Refining a nanobody against a FeoA domain protein

The starting design is a nanobody that lies across the strands of its target, a FeoA domain protein, with CDR3 reaching a neighboring helix. All structures here are computed, so every effect on binding is a prediction rather than a measurement.

Target: MHKEAALSSLSEGGKGSIKSISADGPMRDRLRSLGLIEGCTVECLHKGPSGGIAAYLICGAVIAIRREDADKIIAEICDESQISP

Starting nanobody: QVQLQESGGGLVQAGGSLRLSCAASGRTSSIILMGWFRQAPGKEREFVATVNWSDGKTVYADFVKGRFTLSRDNAKNMVYLQMNSLKPEDTAVYYCGALGDDDDDGFVRRIQYWGQGTQVTVSS

Co-folded model of the target and the binder:
Amino acid sequence: MHKEAALSSLSEGGKGSIKSISADGPMRDRLRSLGLIEGCTVECLHKGPSGGIAAYLICGAVIAIRREDADKIIAEICDESQISP
Amino acid sequence: QVQLQESGGGLVQAGGSLRLSCAASGRTSSIILMGWFRQAPGKEREFVATVNWSDGKTVYADFVKGRFTLSRDNAKNMVYLQMNSLKPEDTAVYYCGALGDDDDDGFVRRIQYWGQGTQVTVSS
């Protein structure tokens, strides 16, 4: 059973797919221009030491996203143990 | 700014091994992650392996399947990619890439720093 959670909740090594992007038009347009769309695979690669930024592998691209922006991206996650508080 | 320089590429037969090196210089204290990417002709650059600069944890692409090992030497600002059991499909230009926290280009950032690339050719 898959769970939906904010991208920011994915722990290092966690995997899923982009379900939806709840951000408004400019942020949504920026993400789409980078190729980040619903259905893209996602893996959290590394989190910064402060927890305010993390690097993700999204559809083959390595993208760093601030926590506050990753909060607005919903991923479908297969393994609840890969979700951090 | 961060500068990256790769070395260690070359021609090797299938089943062989190569070790790639990447040296970082400049403002290396801003590095969040560093790693290896590759690009075969006509294909997009793809992720191979990265290391978290703060804690040394590594992540590998699924196709690696234990054949490659990424290691680092923080004192020398070096990362290494030991590539074993090479296959012709591993033929590509291998790039060292780094992500820093010193630039802000909005709410998302791509890898900002790239080396010039080193050719790896695996003959069958």
């Amino acid at each position: 059973m898959h769970k939906e959670a904010a991208l920011s909740s994915l722990s290092e090594g966690g995997k899923g797919s982009i379900k939806s992007i709840s951000a408004d038009g400019p942020m949504r347009d920026r993400l789409r221009s980078l190729g980040l769309i619903e259905g893209c695979t996602v893996e959290c690669l590394h989190k910064g030491p402060s927890g305010g930024i993390a690097a993700y592998l999204i559809c083959g691209a390595v993208i760093a996203i601030r926590r506050e922006d990753a909060d607005k991206i919903i991923a479908e996650i297969c393994d609840e143990s890969q979700i951090s508080p | 700014q961060v500068q990256l320089q790769e070395s260690g590429g070359g021609l090797v037969q299938a089943g062989g091994s190569l070790r790639l090196s990447c040296a970082a210089s400049g403002r290396t204290s801003s590095i969040i992650l560093m790693g290896w990417f590759r690009q075969a002709p006509g294909k997009e650059r793809e992720f191979v392996a990265t290391v978290n600069w703060s804690d040394g944890k590594t992540v590998y692409a699924d196709f690696v399947k234990g054949r490659f090992t990424l290691s680092r030497d923080n004192a020398k600002n070096m990362v290494y990619l030991q590539m074993n059991s090479l296959k012709p499909e591993d033929t590509a230009v291998y790039y060292c890439g780094a992500l820093g926290d010193d630039d802000d280009d909005g709410f998302v950032r791509r890898i900002q720093y790239w080396g010039q690339g080193t050719q790896v050719t695996v003959s069958s």

Numbering runs sequentially along each chain, without an antibody scheme. In CDR2, binder T50 and N52 hydrogen-bond to target H46, and N52 also bonds to target E12. Framework F37 and F47 cover target V62, L45 and L57. In CDR3, F107 and V108 lean on the helix around target R30, while R109 pairs backbones with target A64. Each round mutates the template, meaning the best design so far.

Round 1 tries V51I, N52D and K57M, and predicted affinity is lower. D52 still bonds to target H46 but loses the asparagine's bonds to target E12 and the K47 backbone. It also sets a negative charge beside E12, against which binder M57 now rests. Repulsion between the acids is a plausible cost.

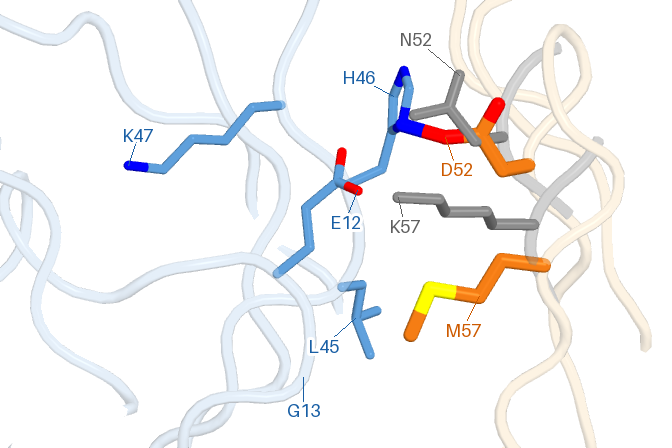
N52D and K57M near target E12, H46 and K47, with old side chains gray, new ones orange and target residues blue. Each close-up shows one of several predicted models, with close polar atoms joined by dashes; the text goes by what most predictions agree on, which may be fewer bonds.

Round 2 combines T50P, F107L and R109F, and the variant is predicted to bind far more weakly. It has no reliable placement, so only the old contacts offer clues. Proline lacks threonine's hydroxyl for bonding to target H46, and leucine offers less surface than the ring that lay against target M27 and R30.

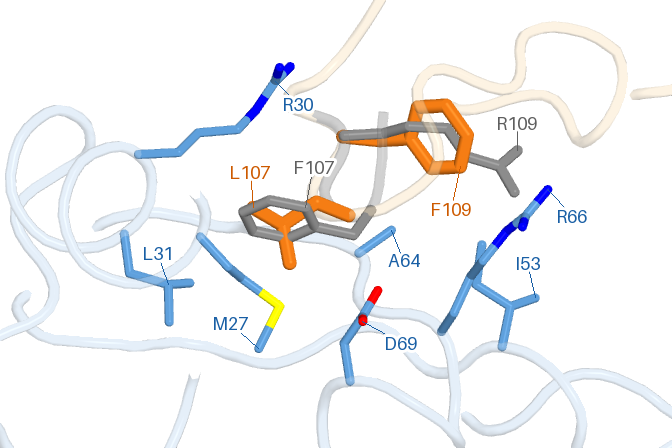
F107L and R109F beside target M27, R30, A64 and D69.

With L33K, V51T and N52A in round 3, predicted affinity is much lower. The binding geometry is again uncertain. Binder L33 and N52 both touched target H46, so adding a charge there while removing the asparagine's amide may undermine that patch.

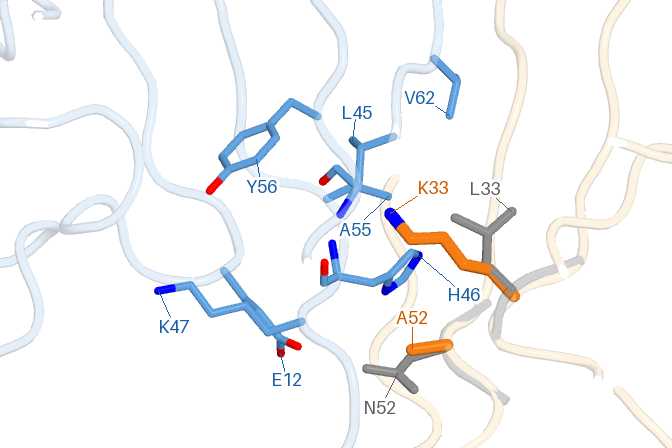
L33K and N52A, overlaid on the template's pose, near target E12, H46 and K47.

Round 4 introduces T50L, R109M and I111Y, giving weaker predicted binding. No trustworthy pose emerges. Leucine cannot replace the side-chain bond from T50 to target H46, and tyrosine may be too bulky where I111 met target V62.

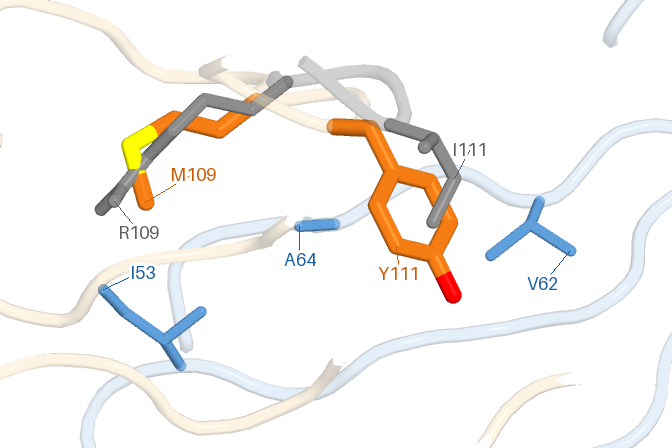
R109M and I111Y near target I53, V62 and A64.

In round 5, V51Q, D55Y and I111S lower the predicted affinity. Removing the acid near target E12 might seem helpful, but serine gives up much of the nonpolar surface that covered target V62. With the pose unresolved, these effects cannot be weighed.

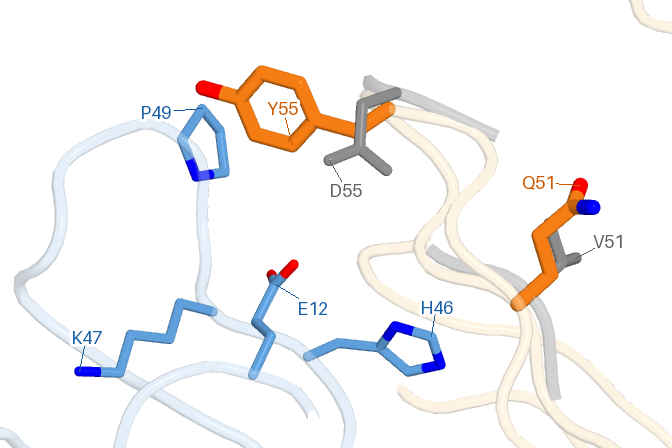
D55Y and V51Q, overlaid on the template's pose, near target E12, H46 and P49.

Round 6 makes F107N, V108E and I111W, and the design is predicted to bind more weakly. N107 leaves target M27 and R30, while E108 keeps target R30 and L34 but loses L31, I63 and I65. Polar replacements on this largely oily surface probably cost more than W111 gains by bonding to the target V62 backbone.

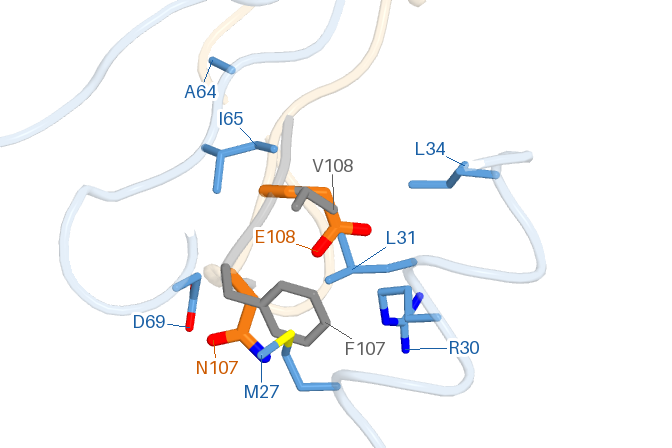
F107N and V108E beside target M27, R30, L31 and L34.

Round 7 tests L33V, D105F and V108G, and predicted affinity is higher. D105 had no stable partner, whereas F105 lies against target I53, A64, I65 and R66. G108 trades valine's packing for a backbone hydrogen bond to target R30, and V33 stays on target H46. Burying the new ring is the likeliest benefit, although no variant isolates it. All three mutations enter the template.

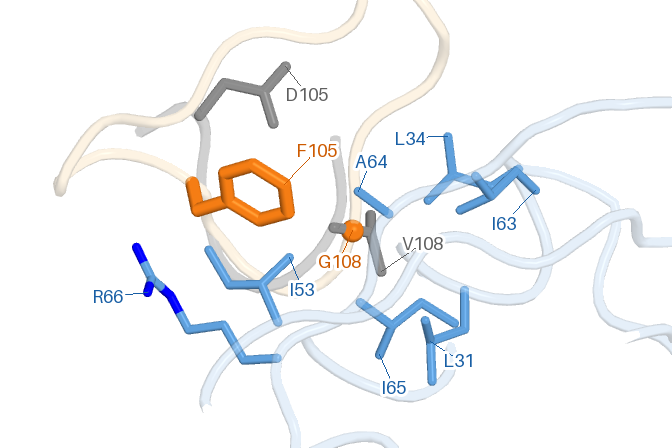
V108G and D105F near target L34, I53, A64, I65 and R66.

Round 8 brings N52L, D103Q and R109L, and the variant is predicted to bind more tightly. L52 still touches target H46 but loses the bond to the target K47 backbone. Q103 has no lasting contact, and L109 preserves the backbone pairing with target A64. Binder D55 is no longer close to target E12, which may ease repulsion, but the contacts otherwise explain little. This variant becomes the template.

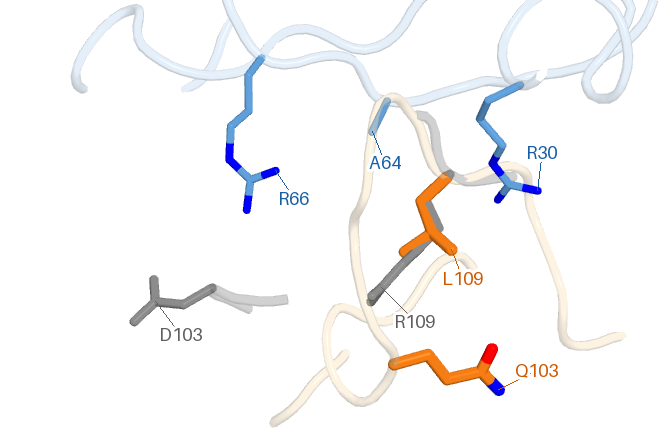
R109L and D103Q near target R30, A64 and R66.

After L52N, F105E and R110E in round 9, predicted affinity is lower. N52 recovers its bond to target K47, and E110 forms a salt bridge with target R30. However, E105 loses all the ring's contacts, and binder D55 again approaches target E12. The lost packing seems to outweigh the polar gains.

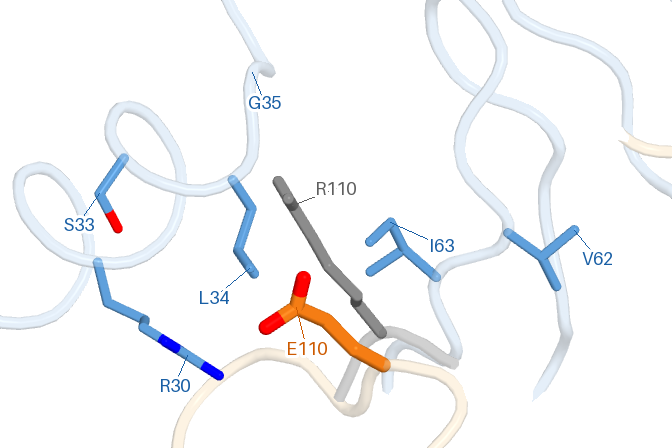
R110E beside target R30, S33 and L34.

Round 10 applies T50A, L52Y and F105T, and predicted binding is far weaker. The complex cannot be modeled with confidence. Alanine removes the hydroxyl facing target H46, and threonine replaces the ring on target I53 and A64, so two separate anchors may fail together.

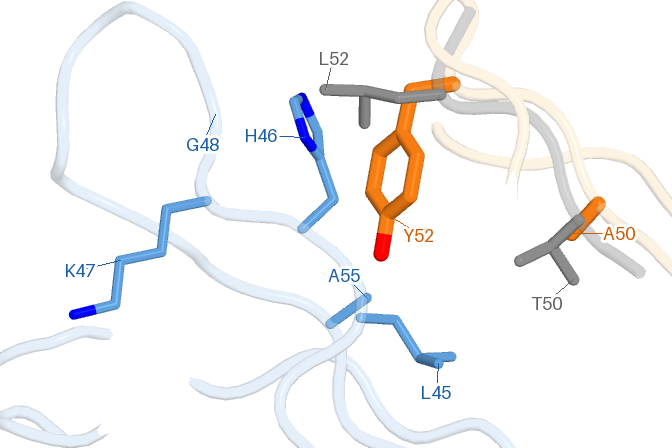
L52Y and T50A near target L45, H46 and K47.

Round 11 tries F107D, L109E and R110P, which lower the predicted affinity. D107 and E109 form salt bridges with target R66 and R30, respectively. Yet D107 also approaches the like-charged target D69, the ring's packing on the helix disappears, and position 109 loses its backbone bond to target A64. Exposed salt bridges compete with water and may repay little of that loss.

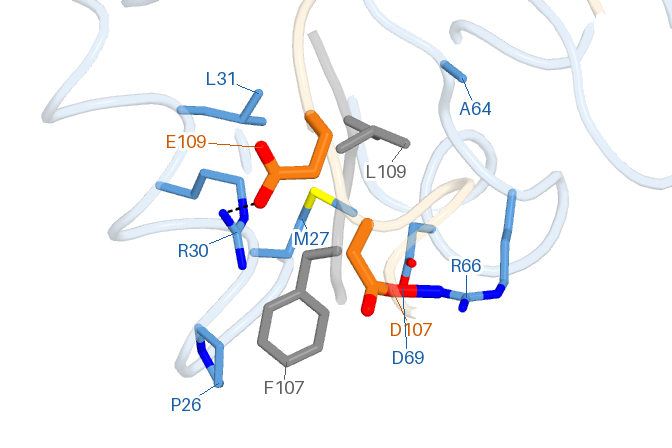
F107D and L109E among target M27, R30, A64, R66 and D69.

With I32F, L52N, K57R and L109R in round 12, predicted affinity is higher. I32 had no persistent contact in the template, but F32 nestles among target H46, K47, G48, I53, A54 and A55. N52 bonds to target E12 and the K47 backbone, R57 keeps lysine's salt bridge to target E12 while adding packing, and R109 retains its backbone pairing. The newly filled site probably contributes, perhaps helped by the polar contacts. All four mutations carry forward, two of them restoring starting residues.

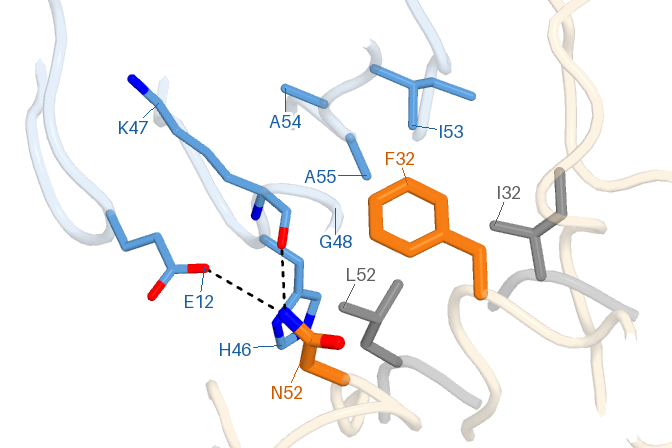
I32F and L52N near target E12, H46, G48, I53 and A55.

Round 13 makes F32Y, N52E and F107L, and the design is predicted to bind much more weakly. Y32 adds hydrogen bonds to the target backbone at H46, G48 and A55, though burying a hydroxyl means stripping away its water. E52 turns a bond with target E12 into likely repulsion, and L107 loses target P26. Any of these could contribute.

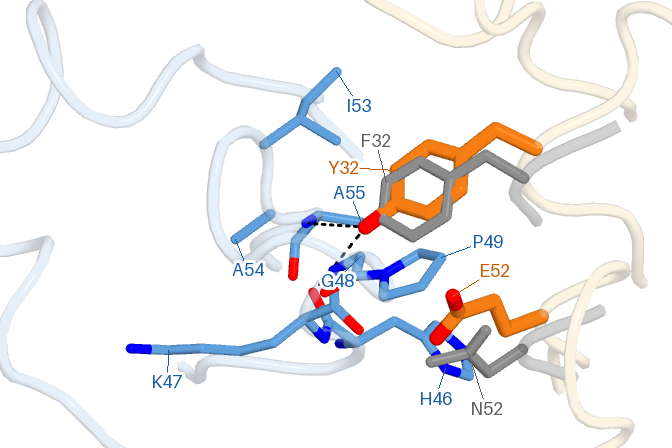
F32Y and N52E beside target H46, G48, I53 and A55.

In round 14, F32L, Q103E, R109E and R110P leave predicted affinity far lower. Of the ring's partners, L32 keeps only target I53. In the current template Q103 touches target G52, I53 and R66, whereas E103 merely grazes R66. A new salt bridge from E109 to target R30 apparently cannot compensate.

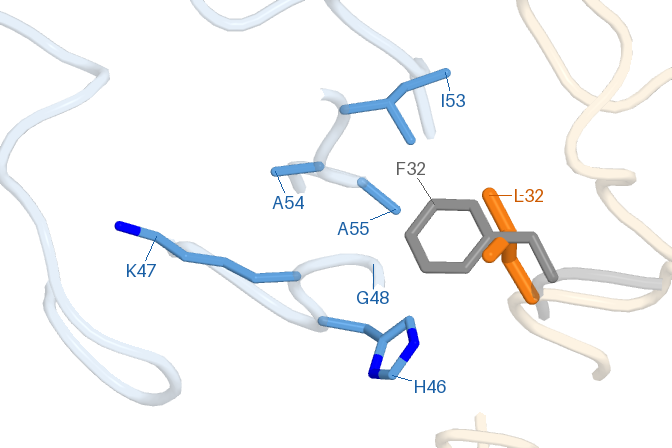
F32L near target H46, G48, I53 and A55.

Round 15 combines F32W, N52Y and F105L, giving weaker predicted binding. W32 occupies the same site but loses target H46 and K47. Y52 gives up the asparagine's hydrogen bonds, and L105 no longer reaches target A64 or I65. Shape appears to matter here as well as hydrophobicity.

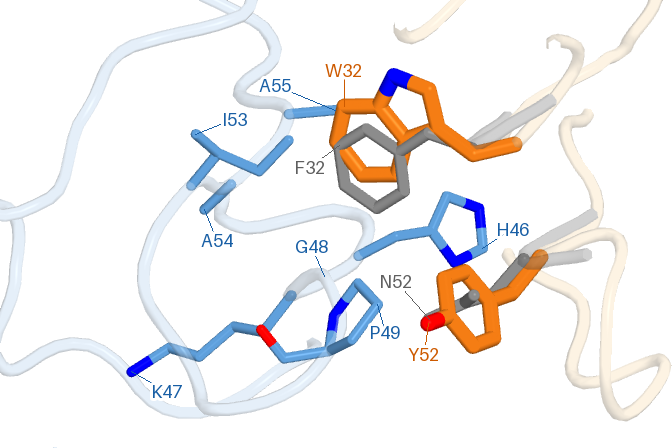
F32W and N52Y beside target H46, K47, G48 and I53.

Round 16 tests D101E, F107P and G108F, and predicted affinity is lower. F108 fills the patch once covered by valine, and P107 pairs backbones with target R66. However, position 107 loses target P26 and R30, binder Q103 loses target G52 and I53, and E101 finds no stable partner. Filling one site may pull the loop away from others.

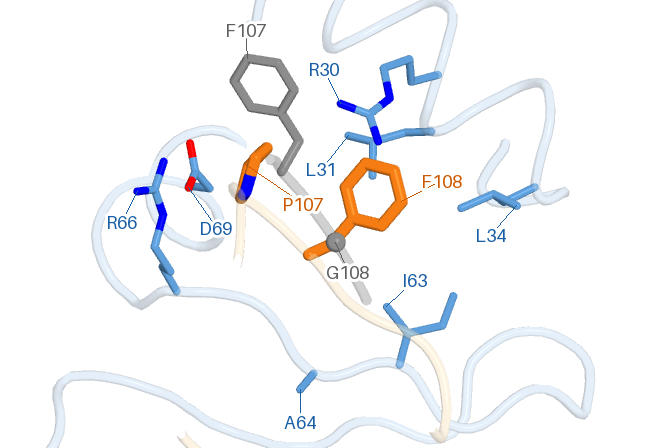
F107P and G108F near target R30, L31, L34, I63 and R66.

Round 17 introduces F32L, Q103E, R109E and I111K, and the variant is predicted to bind far more weakly. L32 only brushes target I53, while E103 and K111 hold no consistent contacts. E109 swaps the backbone bond to target A64 for a salt bridge with target R30. Even the unchanged binder F105 leaves target I53 and A64, suggesting a wider shift of CDR3.

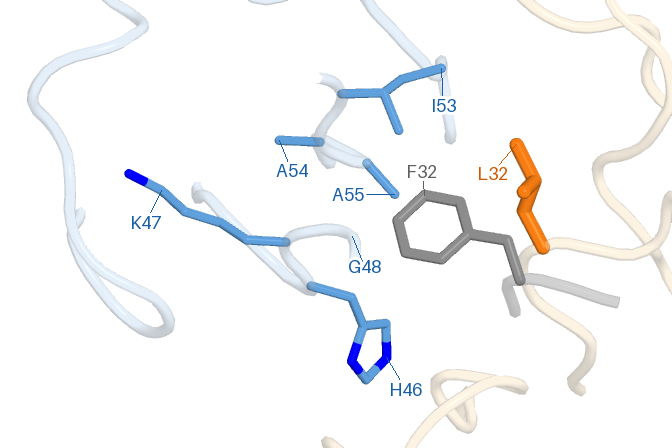
F32L beside target H46, I53, A54 and A55.

The best design overall is the round 12 template, with much higher predicted affinity than the start. It carries I32F, L33V, K57R, D103Q, D105F and V108G.

Final nanobody: QVQLQESGGGLVQAGGSLRLSCAASGRTSSIFVMGWFRQAPGKEREFVATVNWSDGRTVYADFVKGRFTLSRDNAKNMVYLQMNSLKPEDTAVYYCGALGDDQDFGFGRRIQYWGQGTQVTVSS

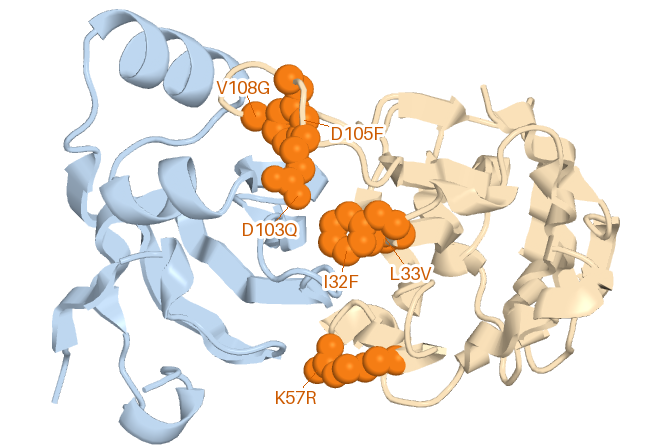
The whole final complex, with the target pale blue, the binder pale orange and side chains that differ from the start as orange spheres.

The predictions favor phenylalanine at three binder positions: 32 between target H46 and A55, 105 against target I53 and A64 to R66, and 107 on the helix at target M27 and R30. Around them they favor T50 bonding to target H46, a positive residue at 57 facing target E12, and a neutral one at 52, where asparagine adds hydrogen bonds and leucine is tolerated. In CDR3 they favor neutral Q103, compact G108, a backbone at 109 paired with target A64, and I111 joining the framework rings on target V62.

Because the mutations come in groups, each preference is an inference. The predictions argue against acids at binder 52, 105, 107 and 109, against resizing the three rings or replacing T50 or I111, and against trading close nonpolar packing for a salt bridge.